# Designing a minibinder against riboflavin synthase

The surface covered by the binder lies on riboflavin synthase from Actinomycetes. It comprises a largely hydrophobic helix near the target's C-terminus, a neighbouring set of strands and a glycine-rich loop. The binder has 81 residues, forming an N-terminal loop and three helices.

Target sequence: MFTGIIEELGTVTGITKQPDALRLTIKGKMVLDDLKRGDSISCSGTCLTAIEIDENGFTADVMMETIKLTSLMEVVVGDPINLERAMNAQTRYGGHVVQGHIDGVGEFVSRETSENWDWVRIRIPRELLRYVVMKGSITFDGISLTVNEISDDVIGLSLIPETLQVTTLGSKKPGSKVNVEVDVMAKHIERLMEFK

Starting binder sequence: DPEDDFYITLRDRREMFLEAIDRARKHVKQSGLLDDREIDDMFDQMEKAIKKAKTLFDLYQIAERHLLPFIDKLERAERRQ

A model of the two together, with the target as the first chain:
């Protein structure tokens, strides 16, 4: 369980193919402070399990099904990756409840810069729109964000420049894949509306 | 505050959920899957829990304690029809 408040922008430093999986080596610093083997860590919104940990980073195995269903399908060495440790007794405030289970892959559309804000637009899979409401929460690449605009299948977000600087959103280009997780409470409430 | 534009407060989240479950209550009653008293009891318990929630974790517990069991009950009733 996560908050969607990114702690650190990490880097993929190694990718080793396994039968039906990839082993990622991820460079970090802050998240290593108390990270242990077996701990959950969000990697651009995908909940992974830390395996080997040293002073430079950690490794995690990612099943090929997860690779195919997330932005990790295009992962290469050098890629930035958003990192957040699982919640503990000193849970950070803000955000919303994020499971780290990607619901779909979206597409970065545009960024418009202004003096104090950047307006970001991300297209999401149409089947996820039923879970998205104005001023509701949504998670992009593990980042908890407020829905500021919904135009067809495109979600508009008003971001402070710091969010772009310290997360993967700062390096996205039009067409870049973005992991999407909708609010789990919205999913369950929408399920109730499906009964006839 | 610029940071408020990125996050939803607990109060706002609580209000959104209360409105959503009110709509869902009306919809589920129209399904005929359970009697109205049973449906109202389940939604009343959820509403009370949402109103008492003091953290995001409290709201998440509502999903596991109330929403998921209720959905399972409705799915079982649906299969009997």
């Amino acid at each position: 369980m996560f908050t969607g408040i990114i702690e650190e922008l990490g880097t993929v430093t190694g990718i080793t193919k396994q039968p039906d999986a990839l082993r990622l080596t991820i460079k970090g610093k802050m998240v290593l402070d108390d990270l242990k083997r077996g701990d959950s860590i969000s990697c651009s919104g995908t909940c992974l399990t830390a395996i080997e940990i040293d002073e430079n980073g950690f490794t995690a195995d990612v099943m090929m099904e997860t690779i195919k269903l997330t932005s990790l399908m295009e992962v290469v060495v050098g890629d930035p990756i958003n990192l957040e440790r699982a919640m503990n007794a000193q849970t950070r405030y803000g955000g919303h409840v994020v499971q780290g289970h990607i619901d779909g892959v979206g597409e970065f559309v545009s960024r418009e810069t202004s003096e104090n804000w950047d307006w970001v637009r991300i297209r999401i899979p149409r089947e996820l729109l039923r879970y998205v409401v104005m001023k509701g929460s949504i998670t992009f690449d593990g980042i908890s964000l407020t829905v500021n605009e919904i135009s067809d299948d495109v979600i508009g977000l008003s971001l402070i420049p710091e969010t772009l600087q310290v997360t993967t959103l700062g390096s996205k280009k039009p067409g870049s894949k973005v992991n999407v997780e909708v609010d789990v409470m919205a999913k369950h409430i929408e399920r109730l509306m499906e009964f006839k | 505050d610029p940071e408020d534009d990125f996050y939803i407060t607990l109060r706002d989240r609580r209000e959104m959920f209360l409105e959503a479950i009110d709509r869902a209550r009306k919809h589920v009653k129209q399904s005929g899957l359970l009697d109205d008293r049973e449906i109202d009891d389940m939604f009343d318990q959820m509403e009370k829990a949402i109103k008492k929630a003091k953290t995001l974790f409290d709201l998440y517990q509502i999903a596991e304690r109330h929403l998921l069991p209720f959905i399972d009950k409705l799915e079982r009733a649906e299969r009997r029809q």

All structures and effects described here are model predictions, untested by experiment. Each mutant is compared with the running best, initially the starting binder. Swapped residues belong to the binder, and the residues they contact belong to the target.

## D5→A + Y7→L + I8→Y + L68→N

In the binder's loop, D5 touches target W117, Y7 meets I5 and G95, and I8 rests on K135, G136, S137 and T146. L68, in helix 3, lies against H188.

The mutant is predicted to be neutral and is not kept. L7 and Y8 make little contact, while A5 forms backbone hydrogen bonds with T146 and S158, and N68 hydrogen-bonds to H188. Gains and losses may cancel.

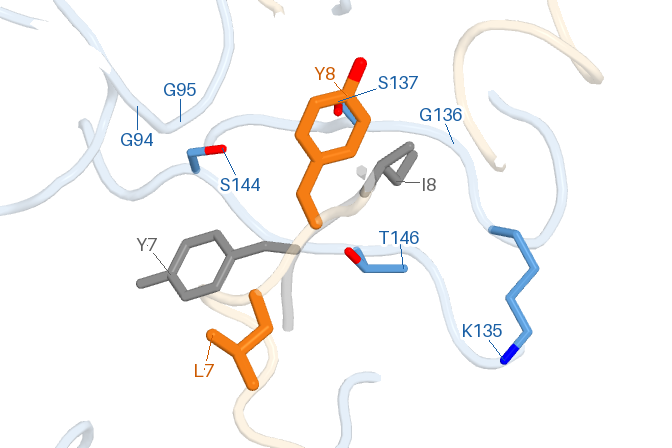
I8→Y and Y7→L near target G95, S137 and T146, with old side chains gray, new ones orange and target residues blue. In every panel, a dashed line is a polar contact in that particular model; the text follows the consensus of the predictions, so the two can differ.

## R13→E + M16→K + L68→I + E78→V

In helix 1, R13 hydrogen-bonds to target S137 and M16 touches G136. In helix 3, L68 meets H188 and E78 meets F195.

Predicted affinity decreases, and the swaps are dropped. I68 and V78 keep their partners, but K16 has no lasting contact. E13 sits near the negatively charged target D183, so repulsion probably contributes.

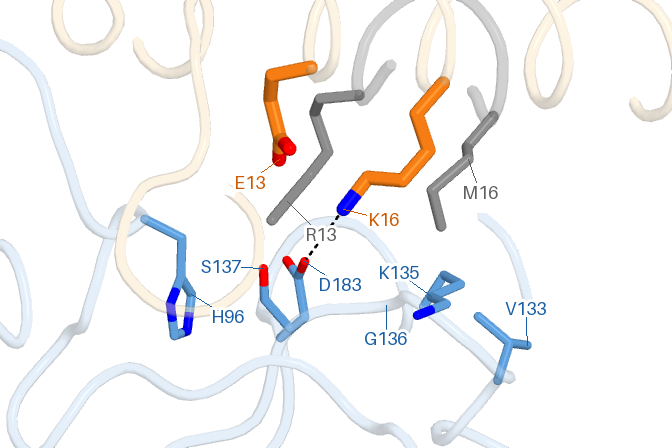
R13→E and M16→K beside target G136, S137 and D183.

## F6→Y + V28→T + Y60→E + L68→M

Loop residue F6 lies against target W117 and S158 through I160. V28 grazes L192, Y60 covers V97 and V184, and L68 touches H188.

The combination is predicted to be harmless, but the running best stays. Y6 loses W117, and E60 loses V184 while approaching the like charge of D183. New contacts from binder P2 to I160 and binder R13 to M185 may compensate.

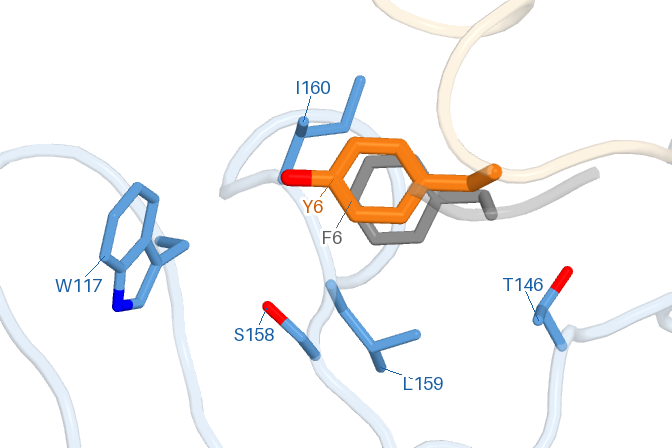
F6→Y with target W117, T146 and S158 through I160.

## I8→P + R13→Q

I8 sits over target K135 through S137 and T146, and R13 hydrogen-bonds to S137.

This pair is predicted to strengthen binding and becomes the running best. P8 nestles against G95, S137, S144 and L145, while Q13 keeps the hydrogen bond without a charge. Proline restricts the backbone and may hold the loop in a suitable shape, although either swap could be responsible.

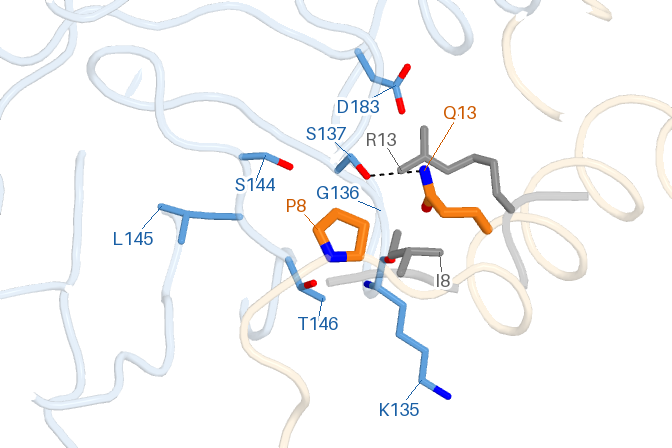
I8→P and R13→Q near target S137, S144 and L145.

## D12→Q + M16→Q + F57→K + L67→N

In helix 1, D12 brushes target K135 and M16 contacts V133. In helix 3, F57 grazes M87 and L67 lies against H188 and L192.

The set is predicted to be strongly deleterious and is discarded. The binder can no longer be placed reliably, so its contacts cannot be read. Making three hydrophobic side chains polar plausibly removes too much nonpolar surface.

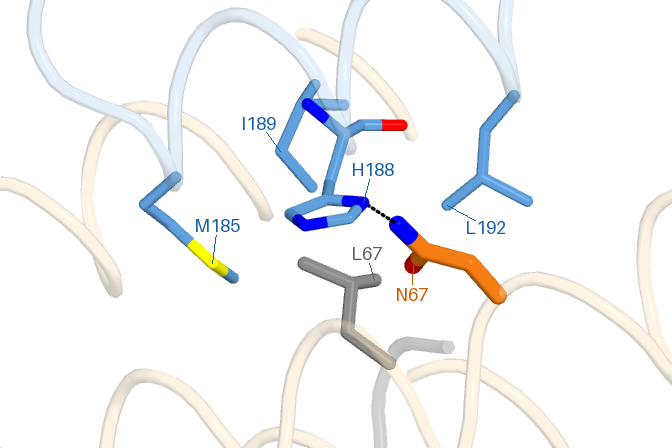
L67→N with target M185, H188, I189 and L192.

## R23→Y + L67→Y

R23, in helix 1, only skims target M193, while L67 contacts H188 and L192.

These swaps are predicted to weaken binding and are not retained. Y23 now rests on M193 and Y67 keeps both partners, but binder L68 and I71 lose H188, and binder E75 loses its packing against R191. The bulkier ring at 67 may displace its neighbours.

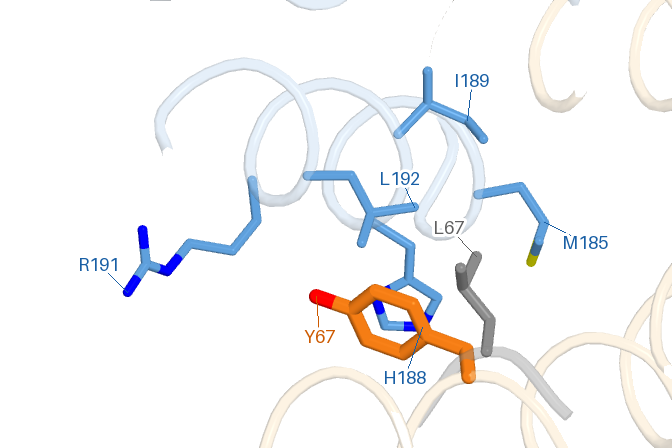
L67→Y beside target H188, R191 and L192.

## M16→L + L56→H + Y60→F + H66→Y

M16 touches target V133. In helix 3, L56 grazes G94 and G95, and H66 has no stable partner. Y60 contacts H96, V97 and D183 through M185, with a hydrogen bond to D183.

Predicted affinity increases, and all four swaps enter the running best. L16 adds K135, and H56 hydrogen-bonds to the backbone of G95. F60 gives up the D183 bond and sits among M1, V97 and V184, while Y66 stays clear of the target. Elsewhere, binder L59 reaches M185 and binder E64 bonds to H188.

Glycine leaves its backbone accessible to a polar partner like histidine, and phenylalanine suits nonpolar surroundings. Both may help, but neither is tested alone.

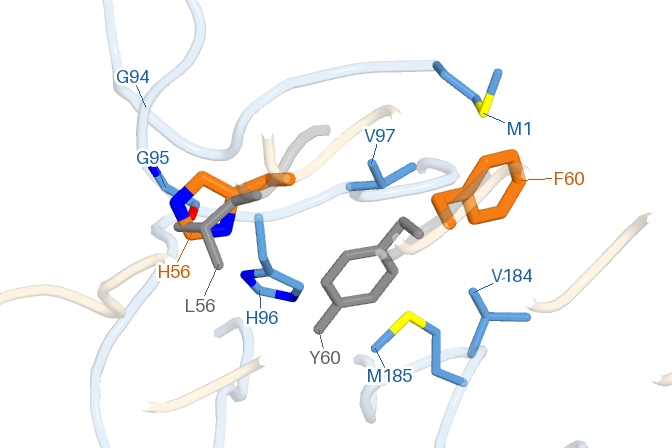
Y60→F and L56→H near target M1, G95, V97 and V184.

## L67→Y + L68→Y

Both helix 3 leucines rest against target H188.

The double swap is predicted to be harmful and is set aside. Both tyrosines touch H188, and Y67 also reaches R191 and L192. However, binder E64 loses its H188 bond, L59 leaves M185, and E75 again loses packing against R191. Crowding seems likely: a larger residue can gain contacts at its neighbours' expense.

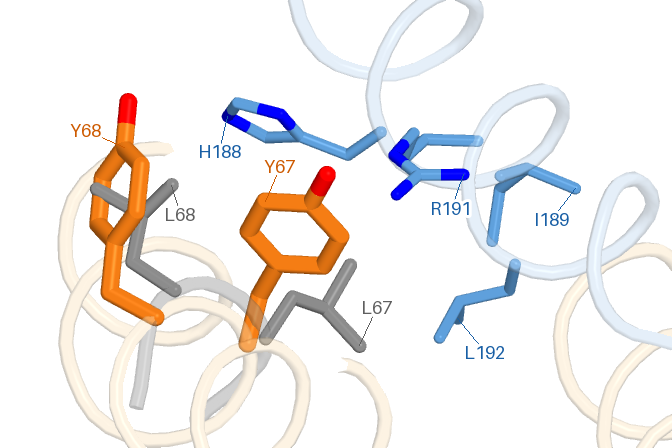
L67→Y and L68→Y around target H188, R191 and L192.

## A24→V + L59→N

A24, in helix 1, touches target L192, and L59, in helix 3, touches M185.

Binding is predicted to weaken, so neither swap stays. V24 adds I189 and M193, but binder V28 loses L192, and N59 hardly reaches M185. The branched valine may be a tight fit, or the loss of leucine's nonpolar surface may be the cost.

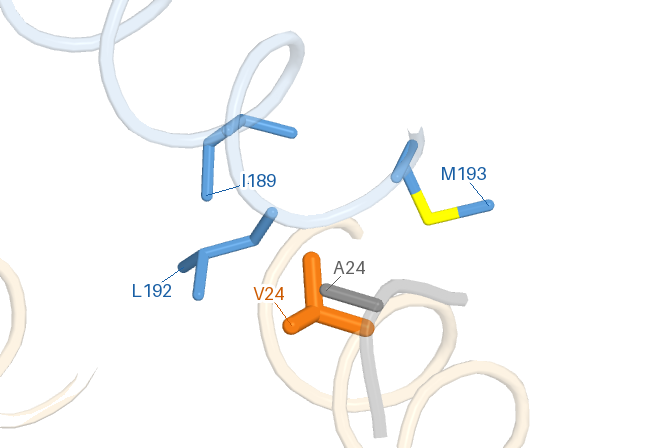
A24→V against target I189, L192 and M193.

## F6→V + P8→T + A24→W + L74→I

F6 contacts target W117 and S158 through I160, and P8 meets G95, S137 and L145. A24 faces L192, and L74, in helix 3, faces F195.

Predicted affinity falls sharply, and the mutant is rejected. No dependable bound arrangement emerges. Tryptophan may not fit in alanine's space, and the loop loses its proline, but the cause cannot be isolated.

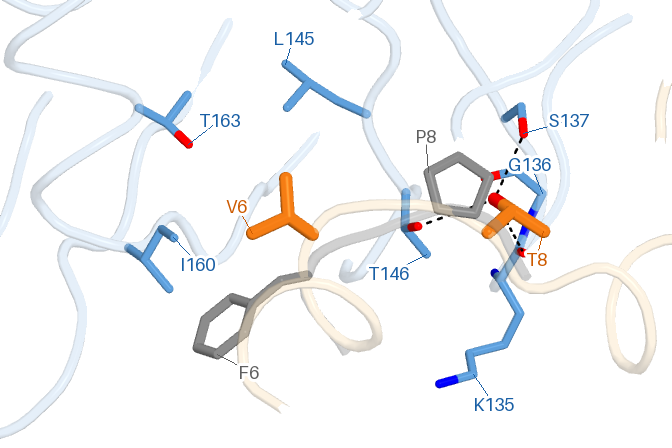
P8→T and F6→V near target S137, L145 and I160.

## L16→Q + F57→N

L16 lies against target V133 and K135, while F57 covers M87, Y93 and V97.

The pair is predicted to weaken binding greatly and is dropped. Q16 retains only V133, and N57 merely skims V97. Binder P8, L59 and E64 also lose contacts. Polar amides are probably poor substitutes on these largely nonpolar patches.

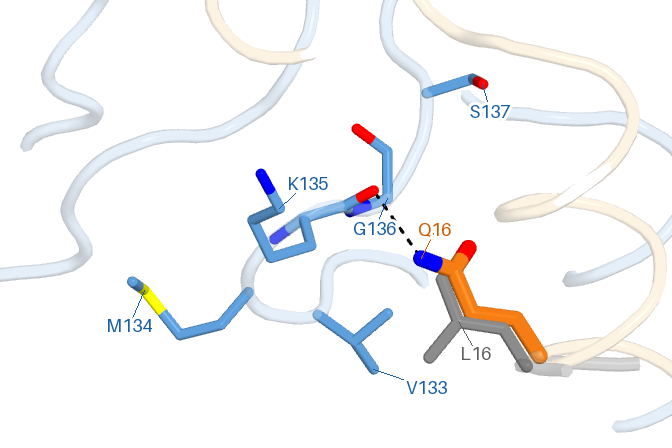
L16→Q beside target V133 and K135.

## D1→G + E3→D + F6→D + F17→L

D1 and E3, at the binder's tip, have no persistent contacts. F6 rests on target W117 and S158 through I160, and F17, in helix 1, meets M185.

The mutant is predicted to be beneficial and becomes the running best. D6 leaves W117 but hydrogen-bonds to T163 and the backbone of I160, while its own backbone pairs with T146. G1 and D3 remain free, and L17 only brushes M185 and I189.

A short carboxylate is well suited to accepting bonds from hydroxyl and backbone NH groups. D6 is therefore a plausible source of the gain, though the swaps are not separated.

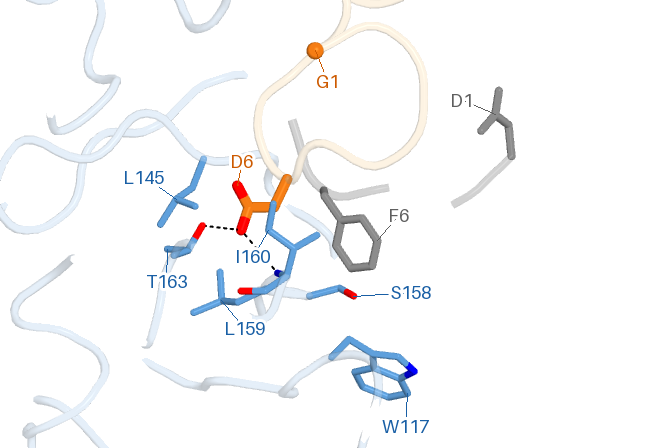
F6→D and D1→G, with target W117, L145, I160 and T163.

## Y7→R + L59→S + F60→Y + L67→K

Y7 spans target I5, G94, G95 and S144. L59 grazes M185, F60 sits among M1, V97 and V184, and L67 touches H188.

These swaps are predicted to be very harmful and are discarded. R7 loses G94, G95 and S144, and S59 detaches. Y60 keeps its partners and adds M185. K67 hydrogen-bonds to H188, but binder I71 loses that residue. The new polar bond apparently cannot offset the lost packing.

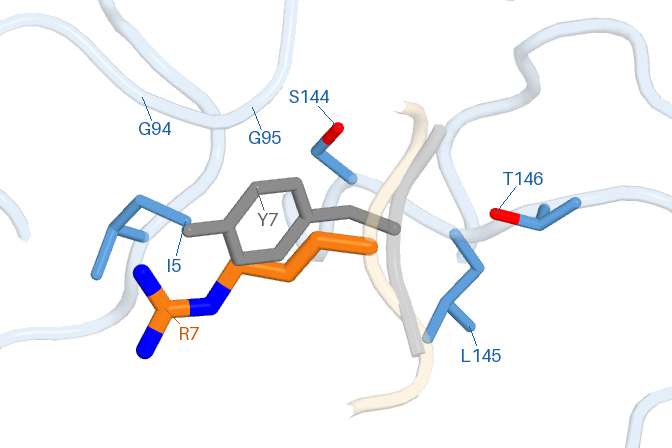
Y7→R near target I5, G94, G95 and S144.

## P8→G + F57→L + L59→A + L68→I

P8 contacts target G136, S137 and T146. F57 meets M87, L59 brushes M185, and L68 touches H188.

Predicted affinity drops steeply, and the running best stands. G8 makes only a backbone hydrogen bond to T146, while binder Y7 loses its own bond there. A59 loses contact, whereas L57 and I68 keep theirs. A more flexible loop and smaller hydrophobic side chains may both contribute.

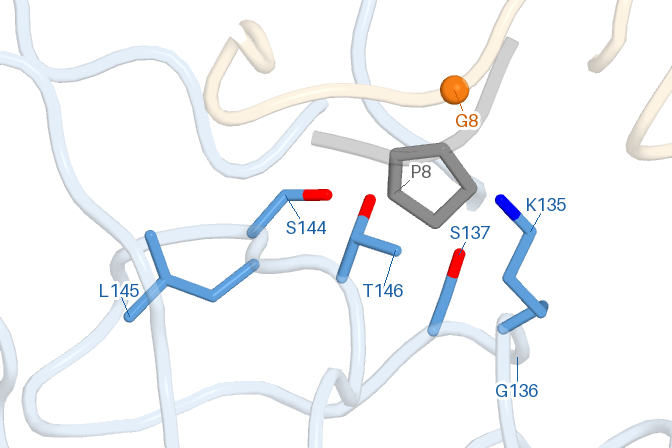
P8→G beside target G136, S137 and T146.

## I21→W + H56→N

I21, in helix 1, skims target I189. H56 both lies against G95 and hydrogen-bonds to its backbone.

The pair is predicted to be strongly deleterious and is not kept. W21 contacts I189, and N56 preserves the bond but loses the packing. Binder Q13 also loses its S137 bond. Histidine's ring may matter, or tryptophan's bulk may disturb helix 1.

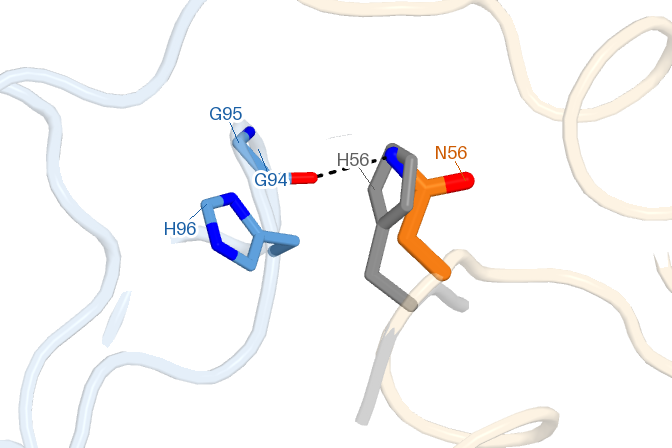
H56→N beside target G94, G95 and H96.

## H56→F + F60→S + E75→A + E78→Q

All four sit in helix 3. H56 bonds to target G95, and F60 contacts M1, V97 and V184. E75 forms a salt bridge with R191 and, like E78, touches F195.

Binding is predicted to weaken markedly, and the swaps are dropped. F56 spreads over Y93 through H96, but its side chain cannot hydrogen-bond. S60 retains only V97, A75 loses the salt bridge, and Q78 still meets F195. The losses probably add up.

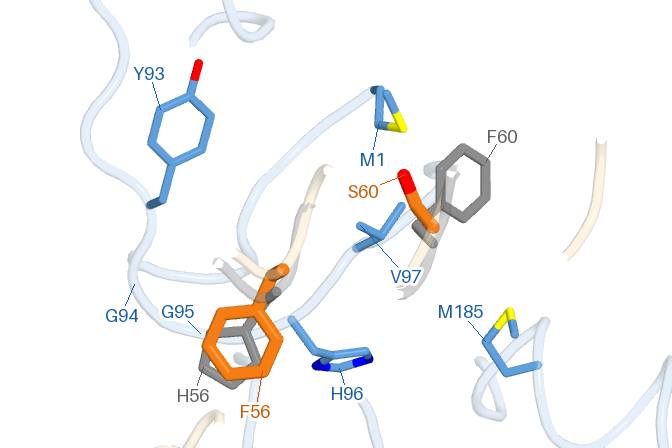
H56→F and F60→S near target M1, G95, H96 and V97.

## D6→H + Q13→Y + S31→T + F70→I

D6 hydrogen-bonds to target T146, I160 and T163, and Q13 to S137. S31, in helix 1, touches K196, and F70, in helix 3, touches L192.

The set is predicted to be deleterious and is not adopted. H6 keeps the T146 and T163 bonds but loses the one to I160. Y13 trades its S137 bond for one to D183, T31 adds F195, and I70 scarcely reaches L192. Binder Y7 loses G94, G95 and its T146 bond, suggesting a less favorable loop position.

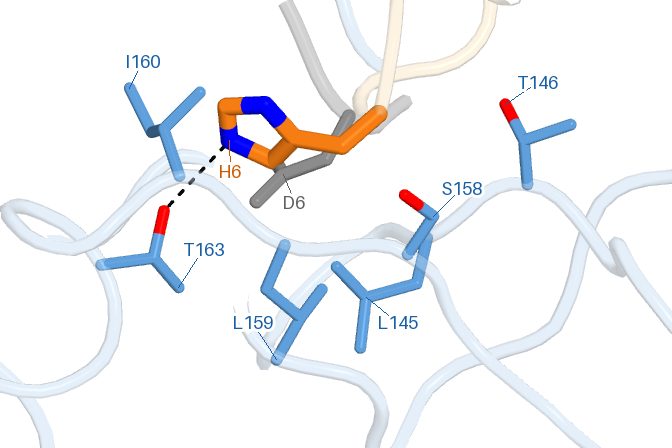
D6→H with target T146, I160 and T163.

## The overall best design

The final running best carries D1→G + E3→D + F6→D + I8→P + R13→Q + M16→L + F17→L + L56→H + Y60→F + H66→Y. It is predicted to bind much more strongly than the starting binder, with a confidently modelled interface.

Final binder sequence: GPDDDDYPTLRDQRELLLEAIDRARKHVKQSGLLDDREIDDMFDQMEKAIKKAKTHFDLFQIAERYLLPFIDKLERAERRQ

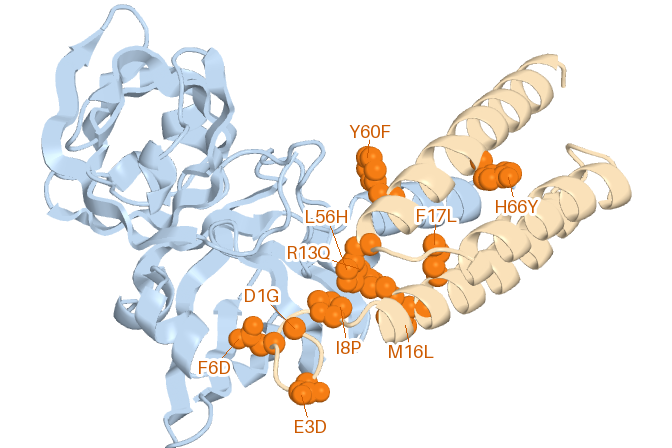
The whole final complex, with the target pale blue, the binder pale orange and side chains that differ from the start as orange spheres.

## What this target wants from a binder

Every mutant combines swaps, so preferences at single positions are inferences. Along the target's strands, the predictions favor a short hydrogen-bond acceptor at binder position 6, tyrosine at 7 and proline at 8. Glutamine at 13 suits target S137, and leucine at 16 suits V133 and K135.

Around the target's glycine-rich loop, they favor histidine at 56 for the G95 backbone, with hydrophobic F57, L59 and F60 alongside. Position 60 shows some latitude, since glutamate appears there in a neutral mutant.

Against the target helix, they favor retaining the binder's small A24 and hydrophobic L67, F70, I71 and L74, which cover H188, L192 and F195. Binder H27 adds hydrogen bonds to the target backbone, and E75 pairs with R191.

The predictions argue against extra bulk at 21, 24 or 67, polar replacements at 16, 57, 59 or 67, a negative charge at 13, and glycine at 8. A new contact is worth judging by what the neighbouring residues give up for it.